The target is a YcnI-like domain-containing protein from Caulobacterales, and the sequence shown may be just one domain of it. The site spans several strands and neighbouring loops, with many acidic side chains and a few arginines among them.

Target sequence: MGVLKPWLMAAAFAALPGLATAHVAADPGRAQAGAYQAVVFRVGHGCGEAATTALRIELPTEMASARPQPKPGWTLEIERQDGKVTAVTWRGELPDDQFDEFAMLFKLPDQPATLYFPTVQSCGADESQWTEIPSAGERASHPAPALVVTPKAAAAETHQH

Starting design, a 68-residue minibinder: QPPTPAERAELEARLAEVKVFHERRVAKLLRELVESGGKDAKDVARRLKSAQKIYERQRNWILSRLAQ

Computed backbone of the complex, before any changes:
């Protein structure tokens, strides 16, 4: 019994949920270059016990295009520069004891990269900024949501019949 | 599309709010630096730079709408 079982290792990761529940996260965390990819930005809590009243997400300059999903009961605001979407804001109310997801449909860039989405979560008069872009080897205390853009698959699966 | 009078009032209120939030964020970061005795200086510098960039982009977008 000198080897940790996979179940025990999974339980150890589950024992650290507090670090993951405080930030805004992108899902999926990985997608292929050049794809049309829907990405949700999950908000799990307000600021302390205060409700979330706005979520502003900045887009990386590499993003080819973005279409935010409208959310019933929320106002959607799109910032543009030179015809290109640069940020999207949903304004509404999300109680602290609830979660929600805010979606965008992206056309991902053709080159592999890690994309960061600086995000400001407003809670009435308070806010949480999820805007840090980590340097190599450094831990960010308030990281921006991230999406890893991977190389395109070289070919579709091929079957000879 | 020029903002309506109601939209203009909302943009002006938003501009004031963005300034207040930025000032609170900067004050909090400087307090963290002091409380750590300077140990967090690199982290605080990065977070201040990031916060300044976010504030400037929010402010500039609002100002561009108000100038229409």
């Amino acid at each position: 019994m000198g080897v940790l079982k996979p179940w025990l290792m999974a339980a150890a990761f589950a024992a650290l949920p507090g670090l993951a529940t405080a930030h805004v996260a992108a899902d999926p965390g990985r997608a292929q270059a050049g794809a049309y990819q829907a990405v949700v930005f999950r908000v799990g809590h307000g600021c302390g016990e205060a409700a979330t009243t706005a979520l502003r997400i900045e887009l990386p300059t590499e993003m080819a295009s973005a279409r935010p999903q409208p959310k019933p009961g929320w106002t959607l605001e799109i910032e543009r520069q030179d015809g290109k979407v640069t940020a999207v804001t949903w304004r509404g109310e999300l109680p602290d004891d609830q979660f929600d997801e805010f979606a965008m449909l992206f056309k991902l860039p053709d080159q592999p990269a890690t994309l960061y989405f600086p995000t400001v979560q407003s809670c009435g008069a308070d806010e949480s900024q999820w805007t840090e872009i980590p340097s190599a080897g450094e831990r960010a205390s308030h990281p921006a949501p991230a999406l890893v853009v991977t190389p395109k698959a070289a070919a579709a699966e091929t079957h000879q019949h | 599309q020029p903002p309506t009078p109601a939209e203009r009032a909302e943009l002006e209120a938003r501009l004031a709010e963005v300034k207040v939030f930025h000032e609170r964020r900067v004050a909090k970061l400087l307090r963290e630096l002091v409380e750590s005795g300077g140990k967090d200086a690199k982290d605080v510098a990065r977070r201040l730079k990031s916060a300044q960039k976010i504030y400037e982009r929010q402010r500039n977008w609002i100002l561009s709408r108000l100038a229409q």

Two binder helices face the site. The first lies along target Ala125 and Gln129, while the second reaches from target Glu138 and Glu132 past Thr131 to Glu58 and Glu79. All structures and binding effects here are computed estimates that only experiments could confirm. Each candidate is made from the running best, which begins as the starting design.

Q: Suppose someone swaps in arginine in place of Lys28. Would that be an upgrade for binding?

A: No, a predicted downgrade. Lys28, on the first helix, has no steady target partner, and with arginine the binder cannot be placed reliably. The contacts do not explain why.

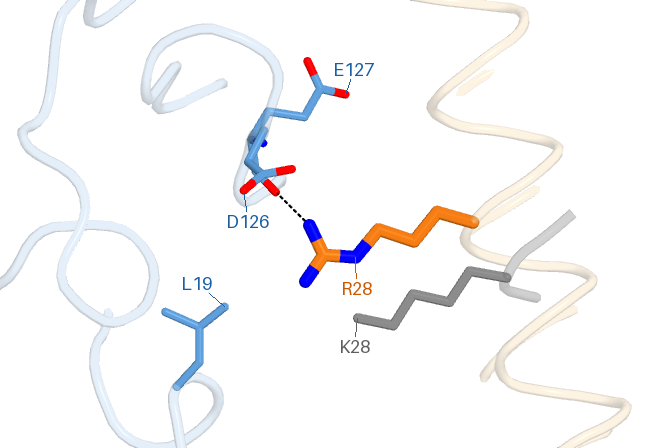
Arginine in place of Lys28, with the old side chain gray, the new one orange, and target Leu19, Asp126 and Glu127 blue. In every panel, a dashed line is a polar contact in that particular model; the description keeps to bonds found in a majority of the models.

Q: I need a binder at least as good as the running best. Does lysine in place of Ala51, with asparagine in place of Arg57, clear that bar?

A: No, it is predicted to fall short. On the second helix, Ala51 grazes target Gln129, while Arg57 lies against target Glu58 and forms a salt bridge with it. Short, neutral asparagine cannot keep that charge pair. This may be the cost, but the candidate's placement is uncertain and either mutation could be responsible.

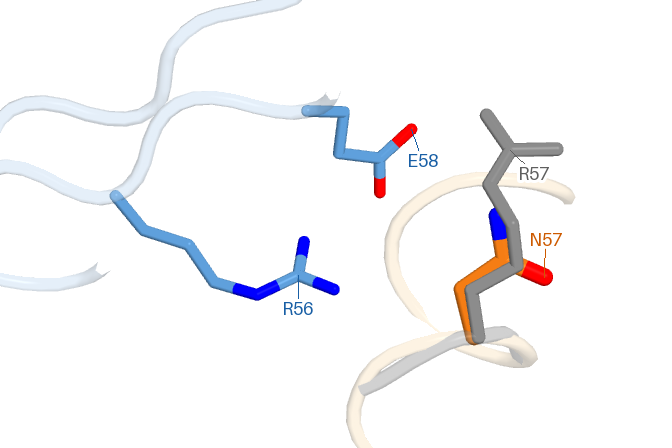
Asparagine in place of Arg57, overlaid on the earlier pose beside target Arg56 and Glu58.

Q: Is aspartate in place of Arg14, with tyrosine in place of Arg57, harmful or helpful?

A: Harmful, by prediction, and no dependable pose emerges. Arg14, on the first helix, sits near the similarly charged target Arg91, so an acid looks reasonable there. Tyrosine, however, gives up the salt bridge to target Glu58, which might outweigh any relief.

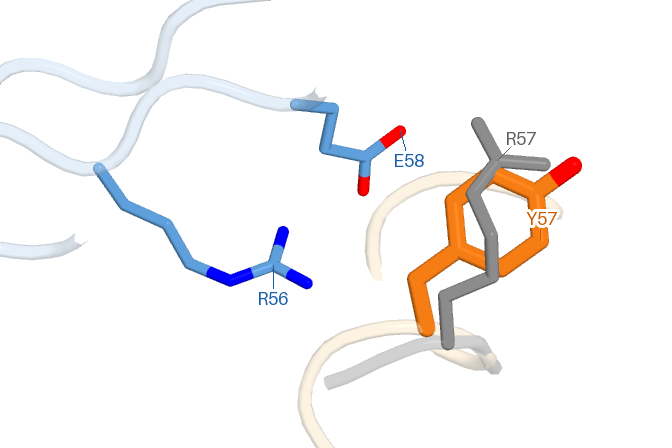
Tyrosine in place of Arg57, overlaid on the earlier pose beside target Arg56 and Glu58.

Q: Would methionine in place of Phe21, with lysine in place of Arg46, be an upgrade?

A: No, a computed downgrade, with the binding arrangement unresolved. Phe21 rests on target Ala125, and Arg46 pairs with target Glu138. The mutations preserve hydrophobicity and charge respectively, so shape may matter at one position or both.

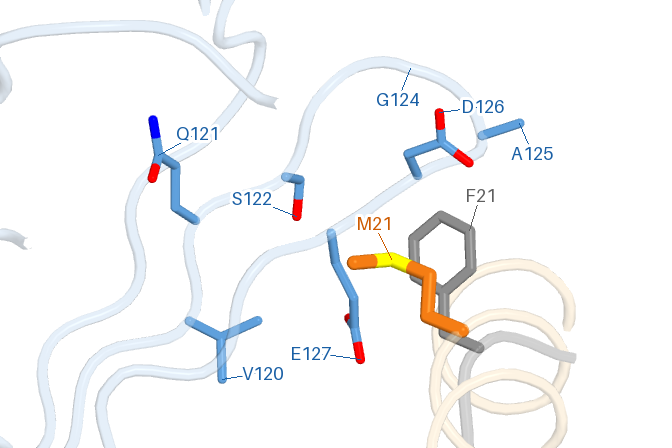
Methionine in place of Phe21, superimposed on the earlier pose near target Ala125, Asp126 and Glu127.

Q: Does glutamine in place of Arg14, with leucine in place of Gln52, at least equal the running best?

A: No, the prediction puts it below. Glutamine removes the positive charge near target Arg91, and Gln52, on the second helix, has no lasting contact to lose. Without a trustworthy pose, the cause stays open.

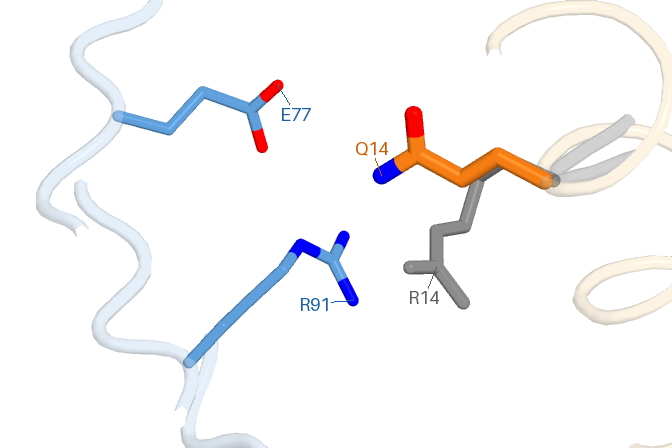
Glutamine in place of Arg14 in the double mutant, overlaid on the earlier pose with target Glu77 and Arg91.

Q: Is glutamine in place of Arg14 harmful or helpful on its own?

A: Harmful, according to the calculation, which again cannot settle the binder's position. Removing an apparent repulsion from target Arg91 does not pay here, so neighbouring like charges are not reason enough to replace a residue.

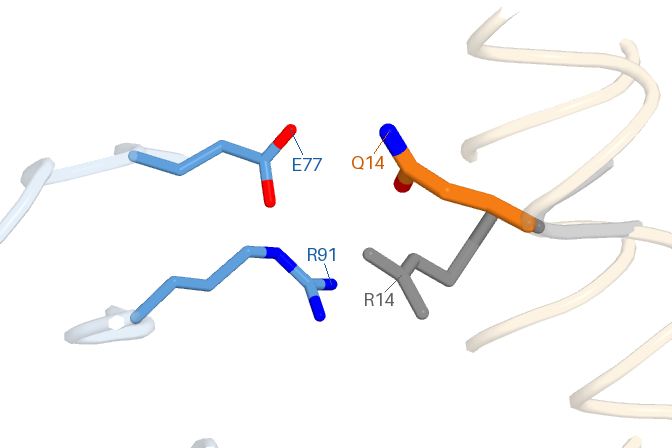
Glutamine in place of Arg14 alone, overlaid on the earlier pose with target Glu77 and Arg91.

Q: Suppose we put asparagine in place of Ser50. Is that an upgrade?

A: No, a modelled downgrade. Ser50, on the second helix, hydrogen-bonds to both the backbone and side chain of target Thr131. A larger amide plausibly cannot reproduce the small hydroxyl's geometry, though there is no reliable pose to check.

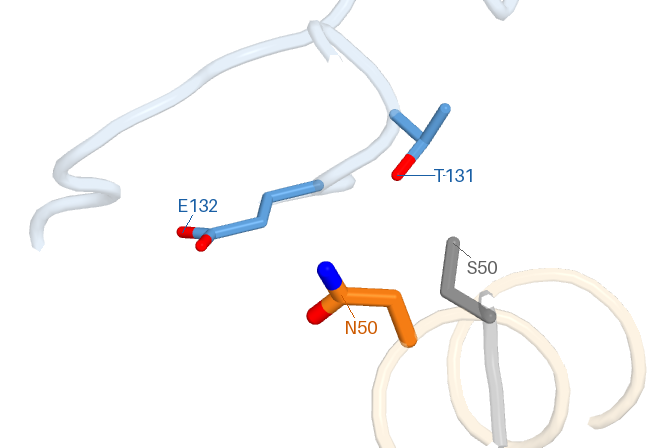
Asparagine in place of Ser50, beside target Thr131 and Glu132.

Q: Does glycine in place of Asp43, with aspartate in place of Arg46, clear the bar?

A: No, it is expected to fall short, and its placement is unclear. Glycine removes an acid near target Glu132 but tends to loosen helices. Aspartate puts a negative charge where Arg46 pairs with target Glu138. Either could hurt.

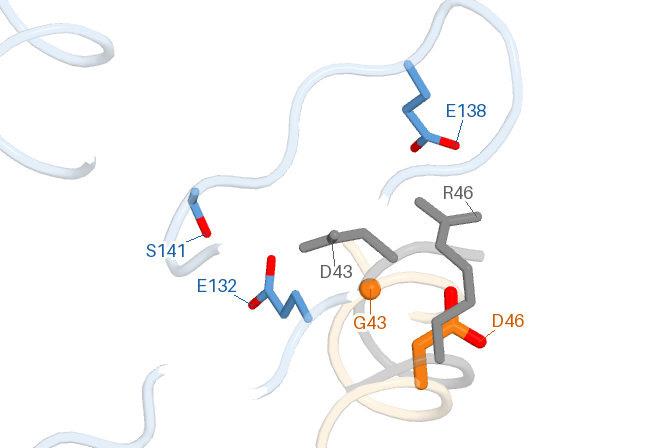
Aspartate in place of Arg46 and glycine in place of Asp43, with target Glu132, Glu138 and Ser141.

Q: Is leucine in place of Glu12, with arginine in place of Phe21, harmful or helpful?

A: Harmful, the prediction suggests. Glu12, on the first helix, has no regular target partner, while Phe21 covers target Ala125. A long, charged side chain may fit that spot poorly, but the candidate yields no firm pose.

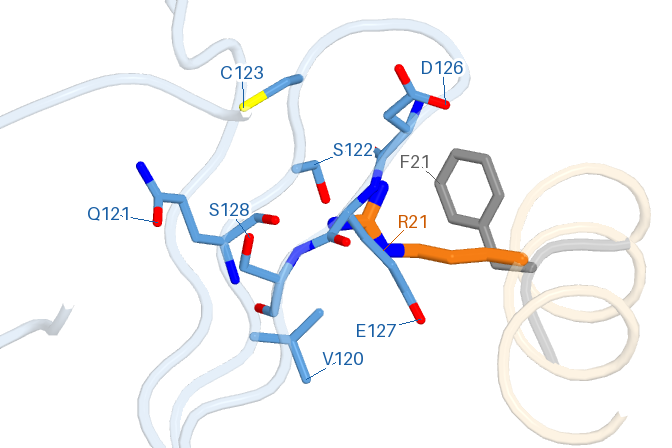
Arginine in place of Phe21, superimposed on the earlier pose near target Ser122, Asp126 and Glu127.

Q: Would arginine in place of Phe21 be an upgrade alongside phenylalanine in place of Trp61?

A: No, a predicted downgrade with uncertain geometry. Trp61, late in the second helix, lays its broad ring against target Glu79, and phenylalanine offers less surface. Arginine at binder position 21 is now suspect twice, though never tested alone.

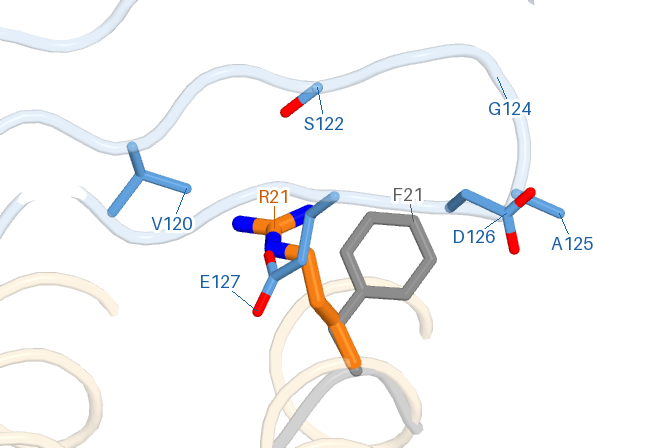
Arginine in place of Phe21, superimposed on the earlier pose near target Gly124, Ala125 and Glu127.

Q: Does serine in place of Val18, with arginine in place of Gln58, measure up to the running best?

A: Yes, and it is predicted to surpass it. Binder position 18 makes no steady contact before or after. Like the glutamine, Arg58 lies against target Arg56, but it adds a salt bridge to target Glu79. That pairing may outweigh the nearby positive charges of target Arg56 and Arg91, although the two mutations are not separated. Elsewhere, binder Arg46 loses its bridge to target Glu138, and binder Ile54 and Arg57 stop packing against target Glu58. Both mutations carry forward.

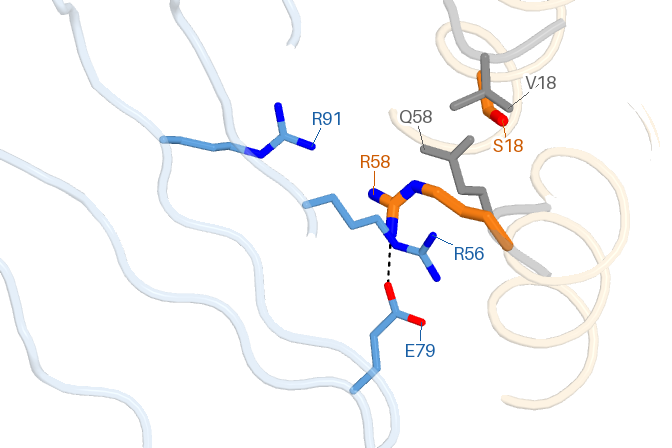
Arginine in place of Gln58 and serine in place of Val18, with target Arg56, Glu79 and Arg91.

Q: Is serine in place of Phe21, with asparagine in place of Ser50, harmful or helpful?

A: Helpful, by prediction. Where phenylalanine simply rests on target Ala125, Ser21 hydrogen-bonds to its backbone and touches target Glu127. Binder Arg24 gains packing against target Ala125 and a salt bridge to Asp126, and binder Trp61 meets target Glu77. Binder Lys42 and Asp43 lose their links to target Glu138 and Ser141, respectively.

Asparagine is the very mutation that fares worse alone. In this running best, however, Ser50 already only brushes target Thr131, as Asn50 does, so there is probably less to lose. Both mutations are kept, and neither can claim sole credit.

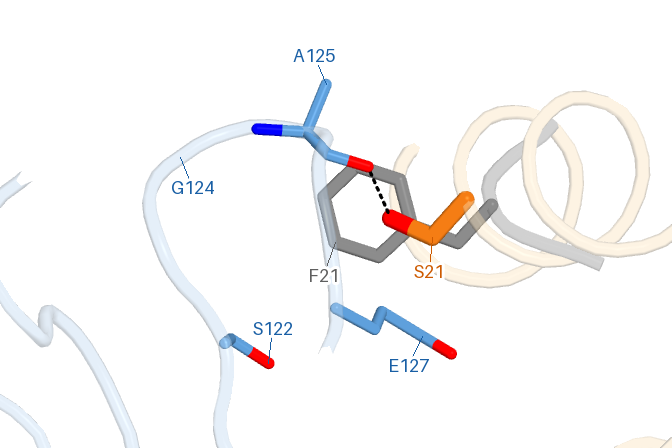
Serine in place of Phe21, with target Ser122, Gly124, Ala125 and Glu127.

Q: Suppose we now put arginine in place of Lys28. Is it an upgrade in this setting?

A: No, a large predicted downgrade. Unlike the lysine, Arg28 forms a salt bridge with target Asp126, and binder Arg25 settles against target Gln129. Meanwhile, binder Glu17 loses its bridge to target Arg91. That exchange hardly explains so large a drop, but it shows that a new salt bridge guarantees nothing.

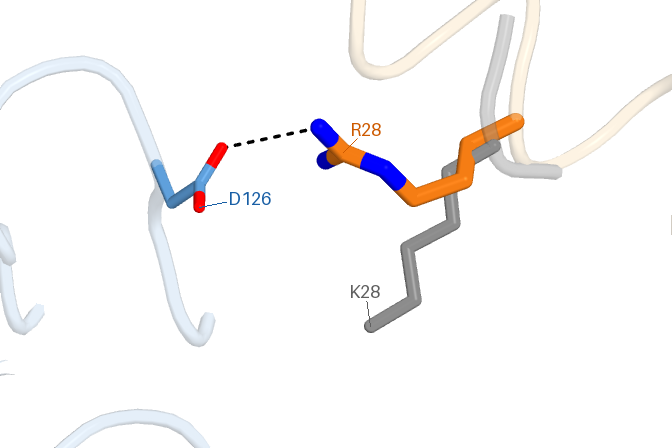
Arginine in place of Lys28, beside target Asp126.

Q: Does tyrosine in place of Ile54 clear the bar set by the running best?

A: No, it is computed to fall far short. Ile54, midway along the second helix, sits against target Thr131. Tyrosine keeps that contact, adds target Glu58 and Val120, and hydrogen-bonds to target Arg56, but the binder shifts. Although its Arg46 gains a hydrogen bond to the backbone of target Arg139, its Glu17, Ser21 and Arg24 lose their polar links to target Arg91, Ala125 and Asp126. The bulky ring seems to win local contacts at the first helix's expense.

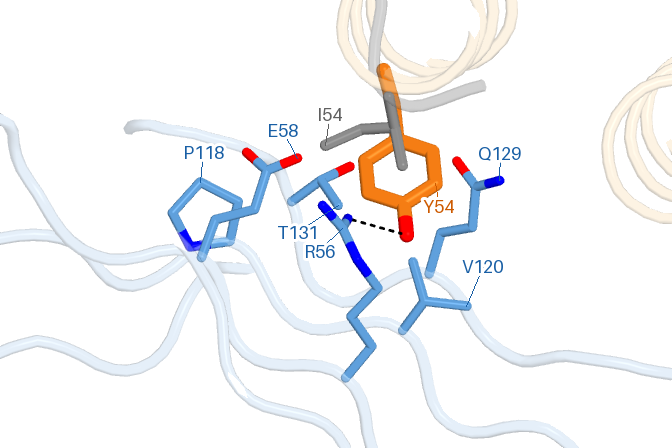
Tyrosine in place of Ile54, among target Arg56, Glu58, Val120 and Thr131.

Q: Is arginine in place of Ile54 harmful or helpful?

A: Very harmful, in the prediction, with no convincing pose. Isoleucine's compact, nonpolar fit against target Thr131 gives way to a long, charged side chain. Taken with tyrosine, this suggests little tolerance here for larger, more polar residues.

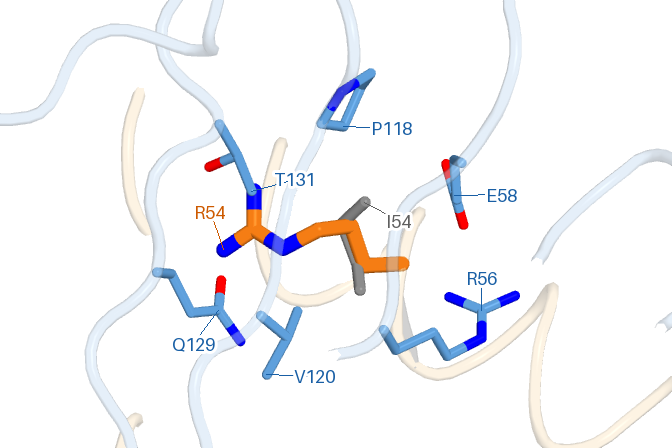
Arginine in place of Ile54, overlaid on the earlier pose among target Arg56, Glu58, Val120 and Thr131.

Q: Would tyrosine in place of Arg25 be an upgrade?

A: Yes, a large predicted upgrade. Arg25, on the first helix, only skims target Glu127 and Gln129, whereas tyrosine packs against both. Its flat ring probably gives these strand residues a firmer surface than flexible arginine can. Binder Lys28 also gains a hydrogen bond to the backbone of target Glu127, binder Asp43 regains its bond to target Ser141, and binder Arg47 leans on target His142. The mutation carries forward.

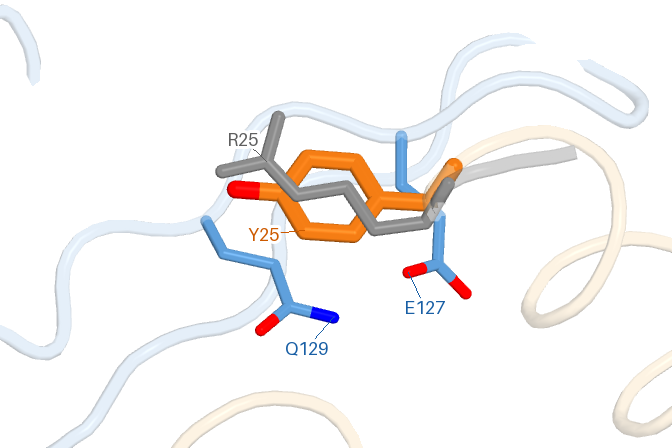
Tyrosine in place of Arg25, with target Glu127 and Gln129.

Q: I still need to equal the running best. Does threonine in place of Ser21, with methionine in place of Asn50, manage that?

A: Yes, it roughly matches it in predicted binding. Thr21 packs against target Ala125 and Glu127, hydrogen-bonding to the latter instead of the former's backbone. Met50 rests on target Thr131, which asparagine scarcely reaches. Binder Trp61 gains a hydrogen bond to the backbone of target Arg80, while binder Arg47 loses its bridge to target Glu132. Gains and losses appear to cancel, and the running best stands.

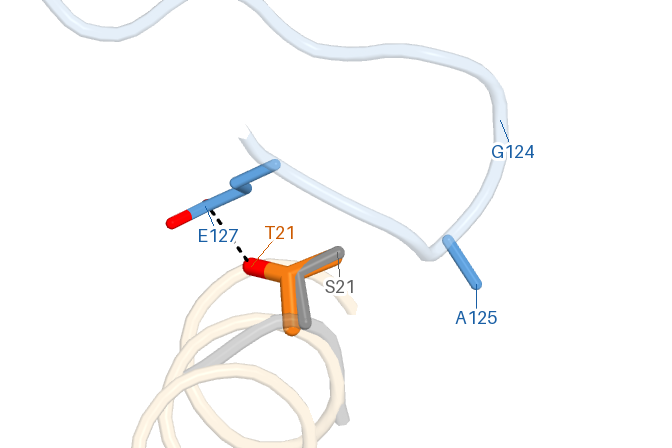
Threonine in place of Ser21, with target Gly124, Ala125 and Glu127.

Q: Is alanine in place of Arg24, with valine in place of Tyr25, harmful or helpful?

A: Very harmful, as modelled. Valine still contacts target Glu127 and Gln129, but alanine gives up the packing on target Ala125 and the bridge to Asp126. Binder Lys28 takes over that bridge, yet both it and Ser21 lose their hydrogen bonds to the target backbone. Target Glu77 loses contact with binder Trp61 and ends up near the similarly charged binder Glu10. Removing Arg24 plausibly unsettles the network, though losing the tyrosine ring may contribute. Neither mutation is kept.

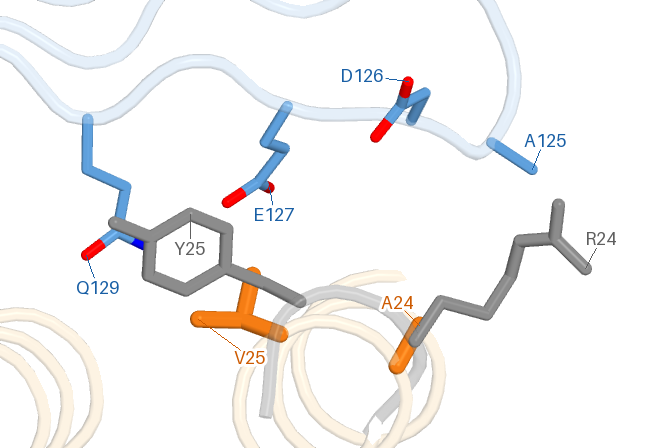
Valine in place of Tyr25 and alanine in place of Arg24, with target Ala125, Asp126, Glu127 and Gln129.

The overall best carries serine in place of both Val18 and Phe21, tyrosine in place of Arg25, asparagine in place of Ser50, and arginine in place of Gln58. It is predicted to bind far better than the starting design, with a confidently modelled interface.

Its sequence: QPPTPAERAELEARLAESKVSHERYVAKLLRELVESGGKDAKDVARRLKNAQKIYERRRNWILSRLAQ

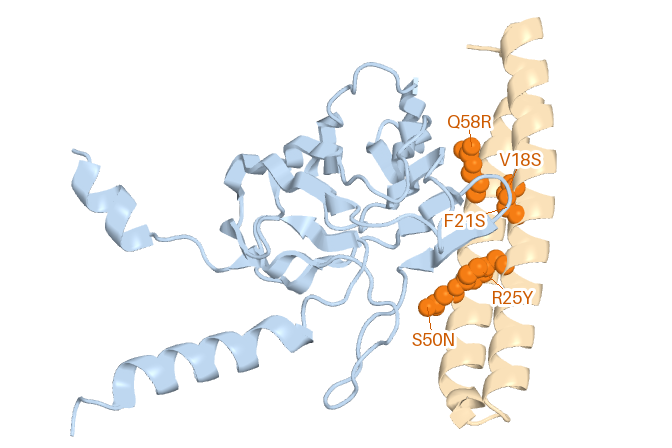
The whole final complex, with the target pale blue, the binder pale orange, and side chains that differ from the start as orange spheres.

What, then, does this target want? On the binder's first helix, the predictions favor a small hydroxyl-bearing residue at 21, arginine at 24, tyrosine at 25 and lysine at 28. Together these engage the target from Ala125 to Gln129 through backbone hydrogen bonds, a salt bridge and ring packing, with the tyrosine giving the clearest single gain.

On the second helix, they favor arginines facing acids: binder positions 46 and 47 toward target Glu132, 57 toward target Glu58, and 58 toward target Glu77 and Glu79. Compact isoleucine at 54 and broad tryptophan at 61 supply packing, while the choice at 50 appears to depend on its surroundings.

The predictions argue against tyrosine or arginine at binder position 54, arginine at 28 and glutamine at 14. Less directly, through paired mutations, they discourage arginine at 21 and removing the arginines at 24 or 57. Above all, they favor side chains that add contact while leaving both helices seated.